The target is a Spy/CpxP family protein refolding chaperone from Pelagibius sp.

Target sequence: MFDRMARFIENDLDLTSRQRSAWRHLTADAKVAMTRAGEARRELPGQPSTSAPESTSAPEQLAALRERIAAGLAALDSVEPAFAAFYSTLDPQQRSRIDAAVAGSQRW

Starting minibinder sequence: MSKKPSLKDKKLFAYVTLVQIIFLSGGGEFTEEEKEAIIDFVISKVKDFAGDVSDEEEKEVKKFAREFLDDYNDLLENN

Computed backbone of the complex, before any changes:
Amino acid sequence: MFDRMARFIENDLDLTSRQRSAWRHLTADAKVAMTRAGEARRELPGQPSTSAPESTSAPEQLAALRERIAAGLAALDSVEPAFAAFYSTLDPQQRSRIDAAVAGSQRW
Amino acid sequence: MSKKPSLKDKKLFAYVTLVQIIFLSGGGEFTEEEKEAIIDFVISKVKDFAGDVSDEEEKEVKKFAREFLDDYNDLLENN
């Protein structure tokens, strides 16, 4: 269960009861988003199957890539309000740690 | 964050990086080969973030990243 990784954040940021509640709403939304992305992926043309991959043309592979990107964007859109709500409950030190990690992860 | 990132900071950074990889991939289960590549990428990013990363810290962050990816795959398999 993904709960172990959700608990990591609760402990790492020493979340209060109110902050923990907002975090758990976010993780529930994230779980729903990931489940929906998996379902949409299984229903798409060009979905990887148990069949040999060499039967998939380049145009089909590019279409599958496009749908993967669309699914990721949709998942992000669906969790963004809960993330904003969680972030709003944080104090400046907690925000600083998250901001630094996000900024650093986006450096090349 | 402190001037010198702690192990705690390195793990938070790894966590954020892994979440972004999941969203950028569009979701879906990762194969064992993909997990190893992601772990290597995360370690590379942690070293860029923190500078010096000891062998022990690297082992700990790799273990953390593997546990994260295993839990993510388990979520998908059990839903």

All structures and binding effects here are computed predictions, and experiments might show otherwise.

Q20->L + F23->I + F64->L produces much weaker predicted binding. In the starting binder, Q20 hydrogen-bonds to target S105, F23 rests against target M34, A75, L76 and V79, and F64 covers target M5 and F8. The mutant cannot be placed reliably on the target. Losing a polar group and two aromatic rings is a plausible cause, but the effects cannot be separated, and the starting design is kept.

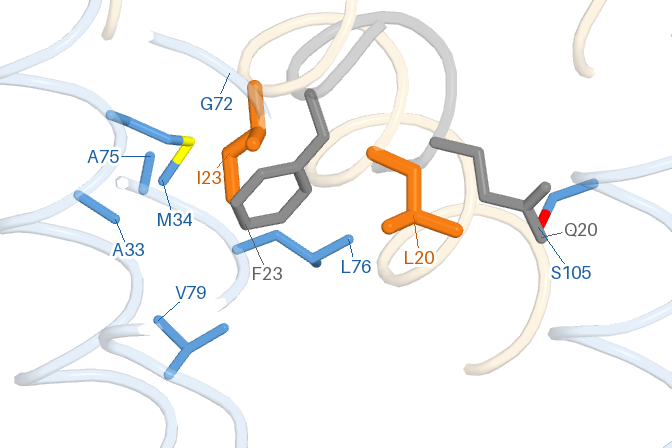
Binder mutations F23->I + Q20->L, with old side chains in gray, new ones in orange, and target residues, including M34, A75, L76, V79 and S105, in blue. The close-ups each come from a single predicted structure, whose polar contacts are dashed; the description keeps to bonds found in a majority of the models.

Once K45->N is made, the modelled interaction with the target is undermined. K45, in binder helix 2, lies against target S105 and hydrogen-bonds to the backbone of target R107. Asparagine only grazes target W108, probably because it lacks lysine's reach, and K45 stays.

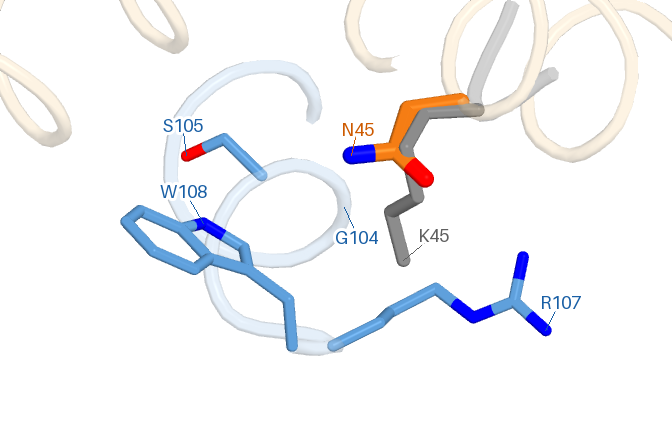
Binder mutation K45->N with target G104, S105, R107 and W108.

The design carrying Y15->A is predicted to bind more weakly than the best design so far. From binder helix 1, Y15 contacts target M5, F8 and I9 and hydrogen-bonds to the M5 backbone. Alanine makes no lasting contact, and binder K8 also loses its hydrogen bond to the backbone of target D12. A methyl group seems too small to cover this hydrophobic patch, and Y15 is retained.

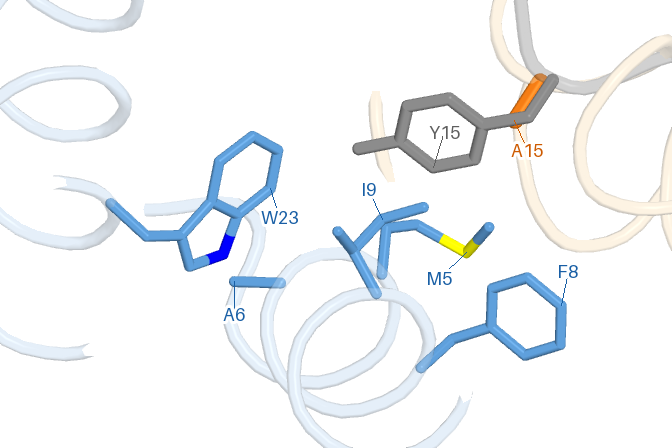
Binder mutation Y15->A with target M5, F8, I9 and W23.

The K8->R + F13->M + E67->T design's predicted affinity seems about the same as that of the best design so far. Binder R8 adds salt bridges to target D12 and D14 but remains near the like-charged target R97. M13 keeps target G104 and S105 while losing A101, T67 only brushes target R4 and M5, and binder F23 loses target M34. Gains and losses may cancel, and nothing is carried forward.

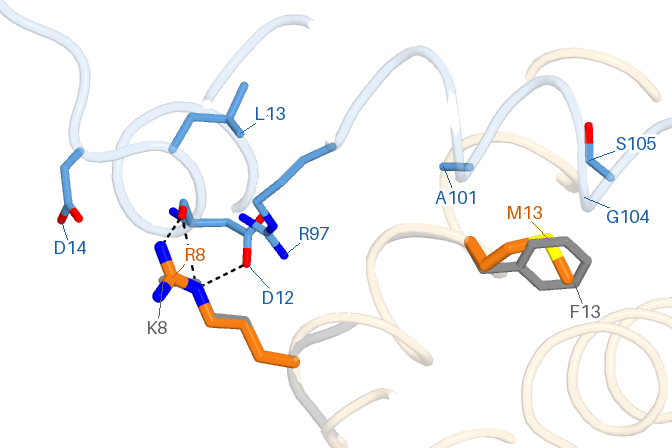
Binder mutations K8->R + F13->M with target D12, D14, R97, A101, G104 and S105.

With the best design so far as the baseline, K8->Q + F13->Y + Y15->L lowers predicted affinity. Binder Q8 loses the hydrogen bond to target D12, and Y13 holds target A101 but not G104 or S105. L15 still meets target M5, F8 and I9, without tyrosine's hydrogen bond. Binder F23 and D71 lose some packing too, so the cost may be spread widely. The set is dropped.

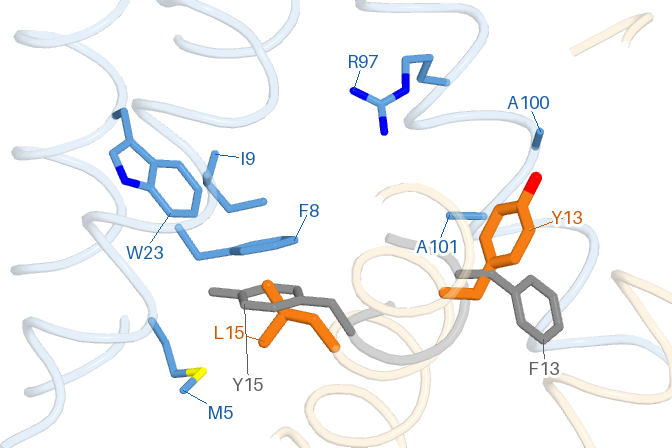
Binder mutations Y15->L + F13->Y with target M5, F8, I9 and A101.

What I22->M produces is tighter predicted binding. In binder helix 1, isoleucine contacts target M34, whereas methionine reaches both M34 and F2. The longer, flexible side chain probably spans these hydrophobic residues better than a branched one. Elsewhere, binder Q20 gains a hydrogen bond to target Q106, and binder D71 loses contact with target M5. This becomes the best design so far.

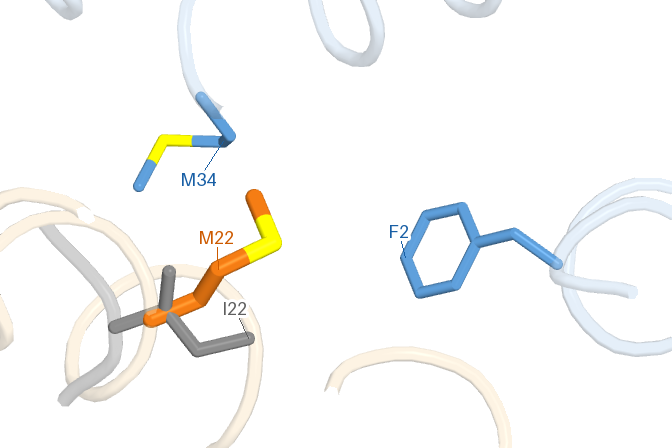
Binder mutation I22->M with target F2 and M34.

Once M1->H is made, the predicted interaction is essentially preserved. The binder's first residue sits in a loop and has no persistent target contact with either side chain. The mutation is not kept.

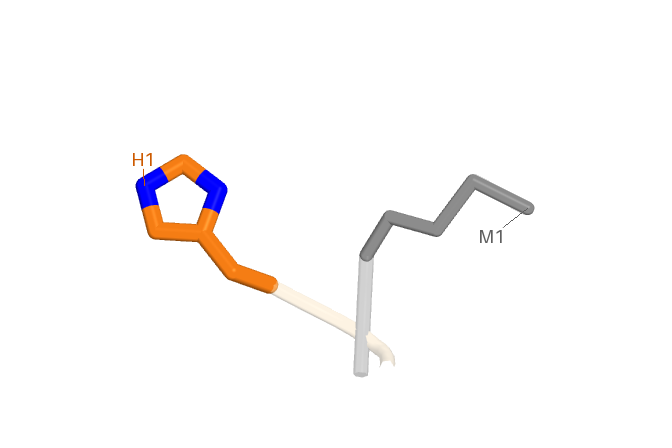
Binder mutation M1->H, with no target residue close enough to draw.

The design carrying L12->A + F13->Y + L24->D is predicted to bind far more weakly than the best design so far. Beforehand, these helix 1 residues all approach the target: L12 lies against its R97, F13 against its A101, G104 and S105, and L24 skims its R68. The mutant yields no trustworthy complex and is discarded. Lost packing at 12, an added hydroxyl at 13 or a new charge at 24 could each contribute.

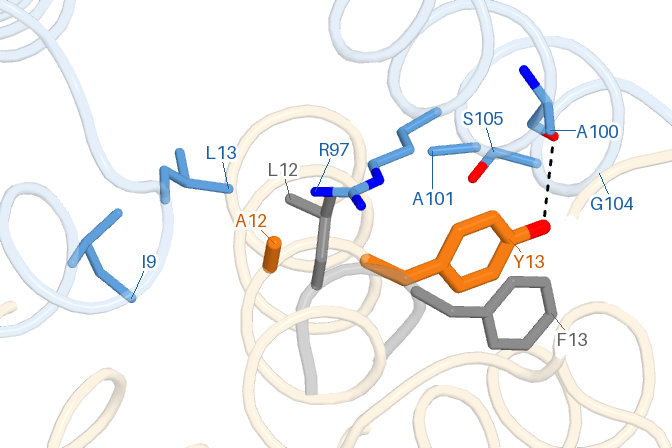
Binder mutations F13->Y + L12->A with target I9, R97, A101, G104 and S105.

For F23->I + D74->E + L75->F, computed affinity appears level with the best design so far. Binder I23 keeps target L76 and adds G72, but gives up M34, A75 and V79. In binder helix 3, F75 keeps target K31 and picks up M34, possibly compensating, while E74 makes no stable contact. The set is not adopted, but it shows that isoleucine at 23 is tolerated in some contexts and need not explain the large loss with Q20->L + F23->I + F64->L.

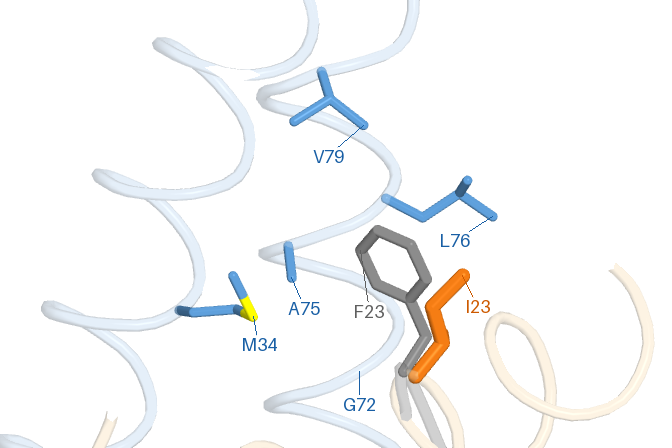
Binder mutation F23->I with target M34, G72, A75, L76 and V79.

Relative to the best design so far, K11->A + F13->L + E67->Q raises predicted affinity. Binder A11 still touches target F8, and binder L13 keeps target A101, G104 and S105, so smaller nonpolar side chains suffice for these contacts. Q67 exchanges packing and a salt bridge with target R4 for contact with target M5. Binder K8 gains a salt bridge to target D14 and a backbone hydrogen bond to target R97, and L12 gains target I9, although Y15 loses target F8. Less bulk may let helix 1 settle more favorably, but no single mutation can be credited. All three are carried forward alongside M22.

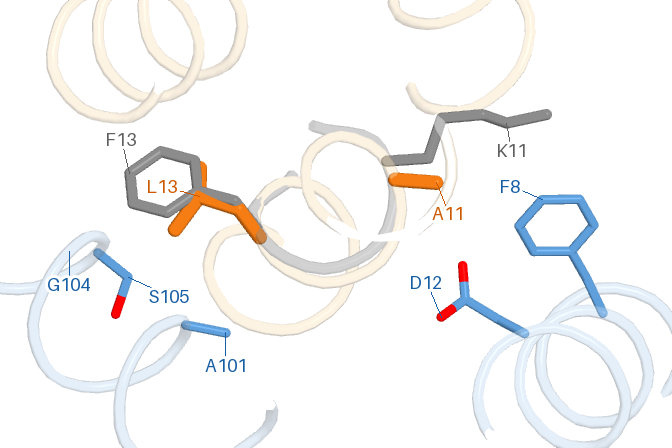
Binder mutations F13->L + K11->A with target F8, D12, A101, G104 and S105.

On this new background, M1->H produces practically unaltered predicted binding. Again, neither side chain engages the target consistently, and methionine stays.

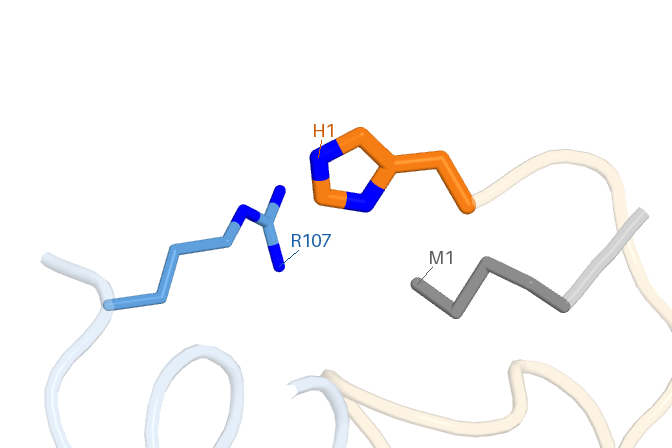
Binder mutation M1->H with target R107, the old binder overlaid on the new pose.

Once G28->A is made, the modelled interaction remains about as strong as in the best design so far. The added methyl group in this binder loop rests on target R41, which glycine hardly reaches, but binder S25 loses its backbone hydrogen bond to the same arginine. The trade appears even, and G28 is retained.

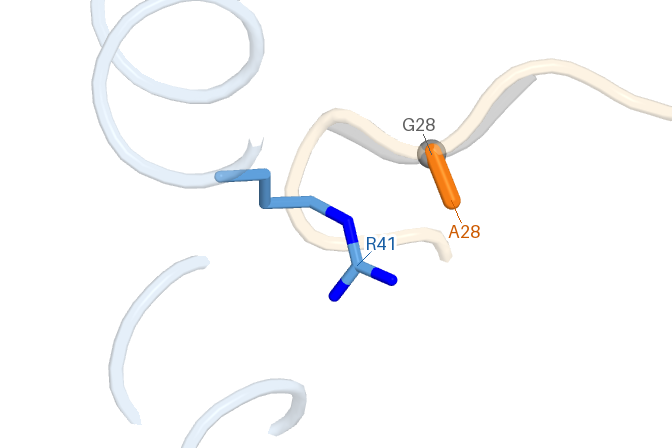
Binder mutation G28->A with target R41.

The design carrying L24->A is expected to bind about as strongly as the best design so far. Both side chains make only glancing contact with target R68, suggesting that leucine's bulk adds little here. The mutation is not kept.

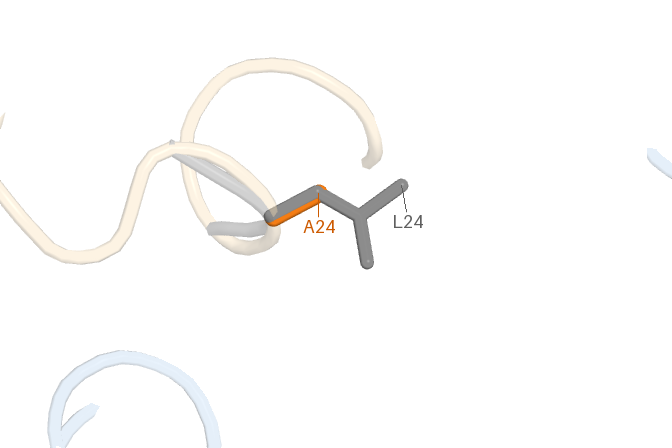
Binder mutation L24->A, with no target residue close enough to draw.

The G28->A + L75->F + L76->I design's computed affinity seems to match that of the best design so far. Binder A28 again meets target R41, F75 adds target F2 to its K31 contact, and I76 sits more firmly on target M34. However, binder S25 loses its hydrogen bond to target R41, and binder N79 loses target T35. These losses may offset the extra packing, and the set is left behind.

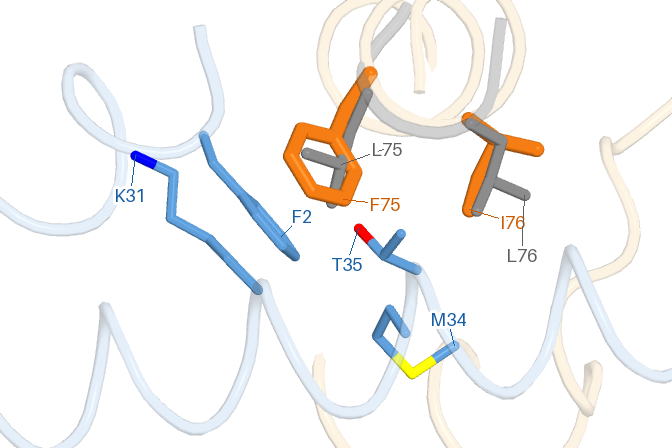
Binder mutations L75->F + L76->I with target F2, K31, M34 and T35.

Against the best design so far, S2->L keeps predicted affinity near baseline. Neither residue holds a target contact from the binder's N-terminal loop, so the added hydrophobic surface apparently finds no partner. S2 stays.

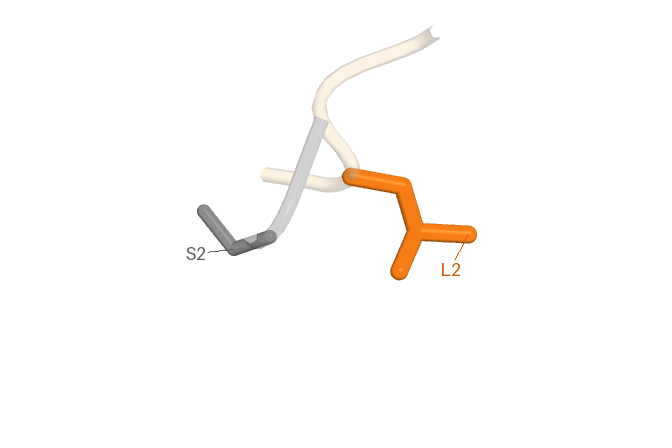
Binder mutation S2->L, with the old binder overlaid on the new pose and no target residue close enough to draw.

What F23->Q produces is far weaker predicted binding. Binder F23 occupies the hydrophobic patch of target M34, A75, L76 and V79, and with glutamine no dependable binding arrangement emerges. Burying a polar amide among these side chains is probably costly. Since isoleucine is tolerated in one combination, nonpolar character may matter more than the ring itself. F23 is retained.

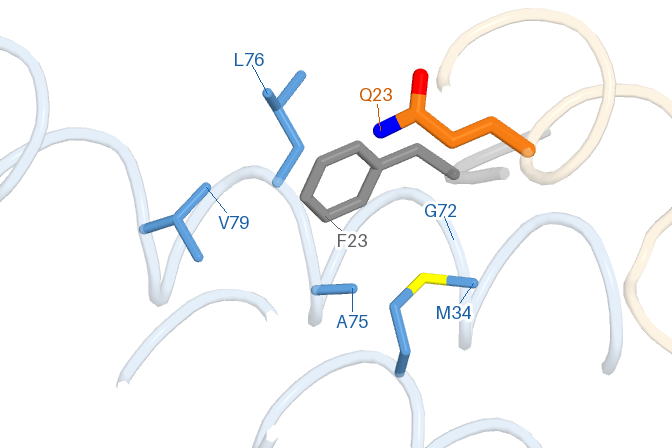
Binder mutation F23->Q with target M34, G72, A75, L76 and V79.

Once Q67->D is made, the predicted interaction is about as strong as before. Aspartate keeps target M5 and also touches target R4, though without a salt bridge. Binder G26 gains a backbone hydrogen bond to target R41, and target F2 gains contact with binder L75 while losing binder F68. The rearrangement brings no evident net benefit, and Q67 stays.

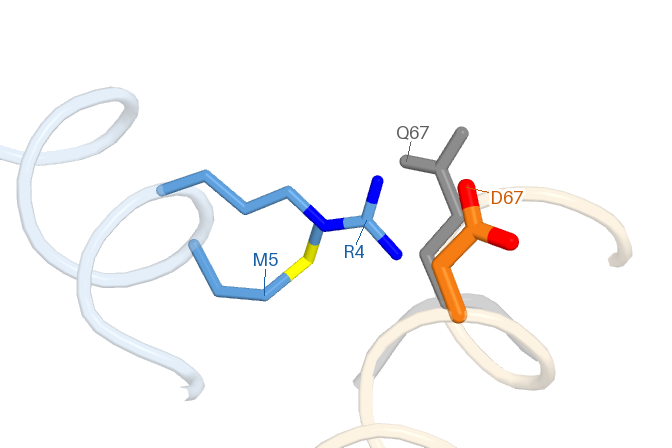
Binder mutation Q67->D with target R4 and M5.

The best design overall carries K11->A + F13->L + I22->M + E67->Q and is predicted to bind far better than the starting design, with a confidently modelled interface.

Final sequence: MSKKPSLKDKALLAYVTLVQIMFLSGGGEFTEEEKEAIIDFVISKVKDFAGDVSDEEEKEVKKFARQFLDDYNDLLENN

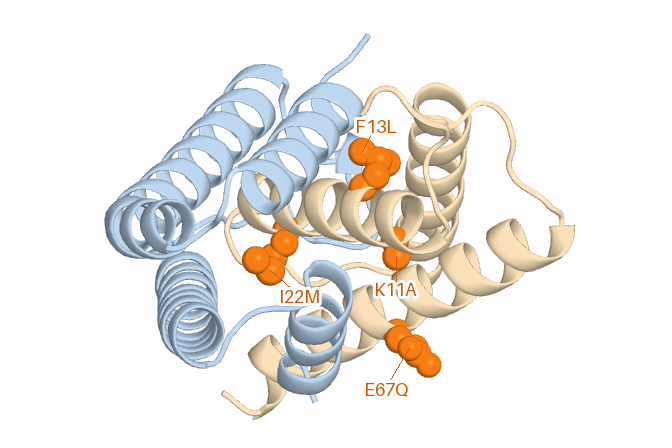
The final complex, with the target in pale blue, the binder in pale orange and the side chains that differ from the start as orange spheres.

For this target, the predictions favor a largely hydrophobic face on binder helix 1, supported by helix 3 and edged with polar contacts. Single mutations give the clearest guidance. They favor a large nonpolar residue at 23 for target M34, A75, L76 and V79, and methionine at 22 to span target F2 and M34. They also favor a bulky residue such as tyrosine at 15 for target M5, I9 and W23, and a long hydrogen-bond donor such as lysine at 45 for the backbone of target R107.

Binder A11, L13 and Q67 are favored as a group. Other positions contribute modelled contacts but are not tested individually: binder L12, V16, F64 and F68 supply packing, Q20 hydrogen-bonds to target S105 and Q106, and K8, D9 and D71 pair with the opposite charges of target D14, R97 and R4, respectively.

The predictions argue against a polar residue at binder position 23 and against short side chains at 15 or 45. They also suggest caution with combinations that remove Q20 and F64, trim L12 or place tyrosine at 13. Changes at the binder's N-terminus, and extra packing at its positions 28, 75 and 76, offer little predicted gain.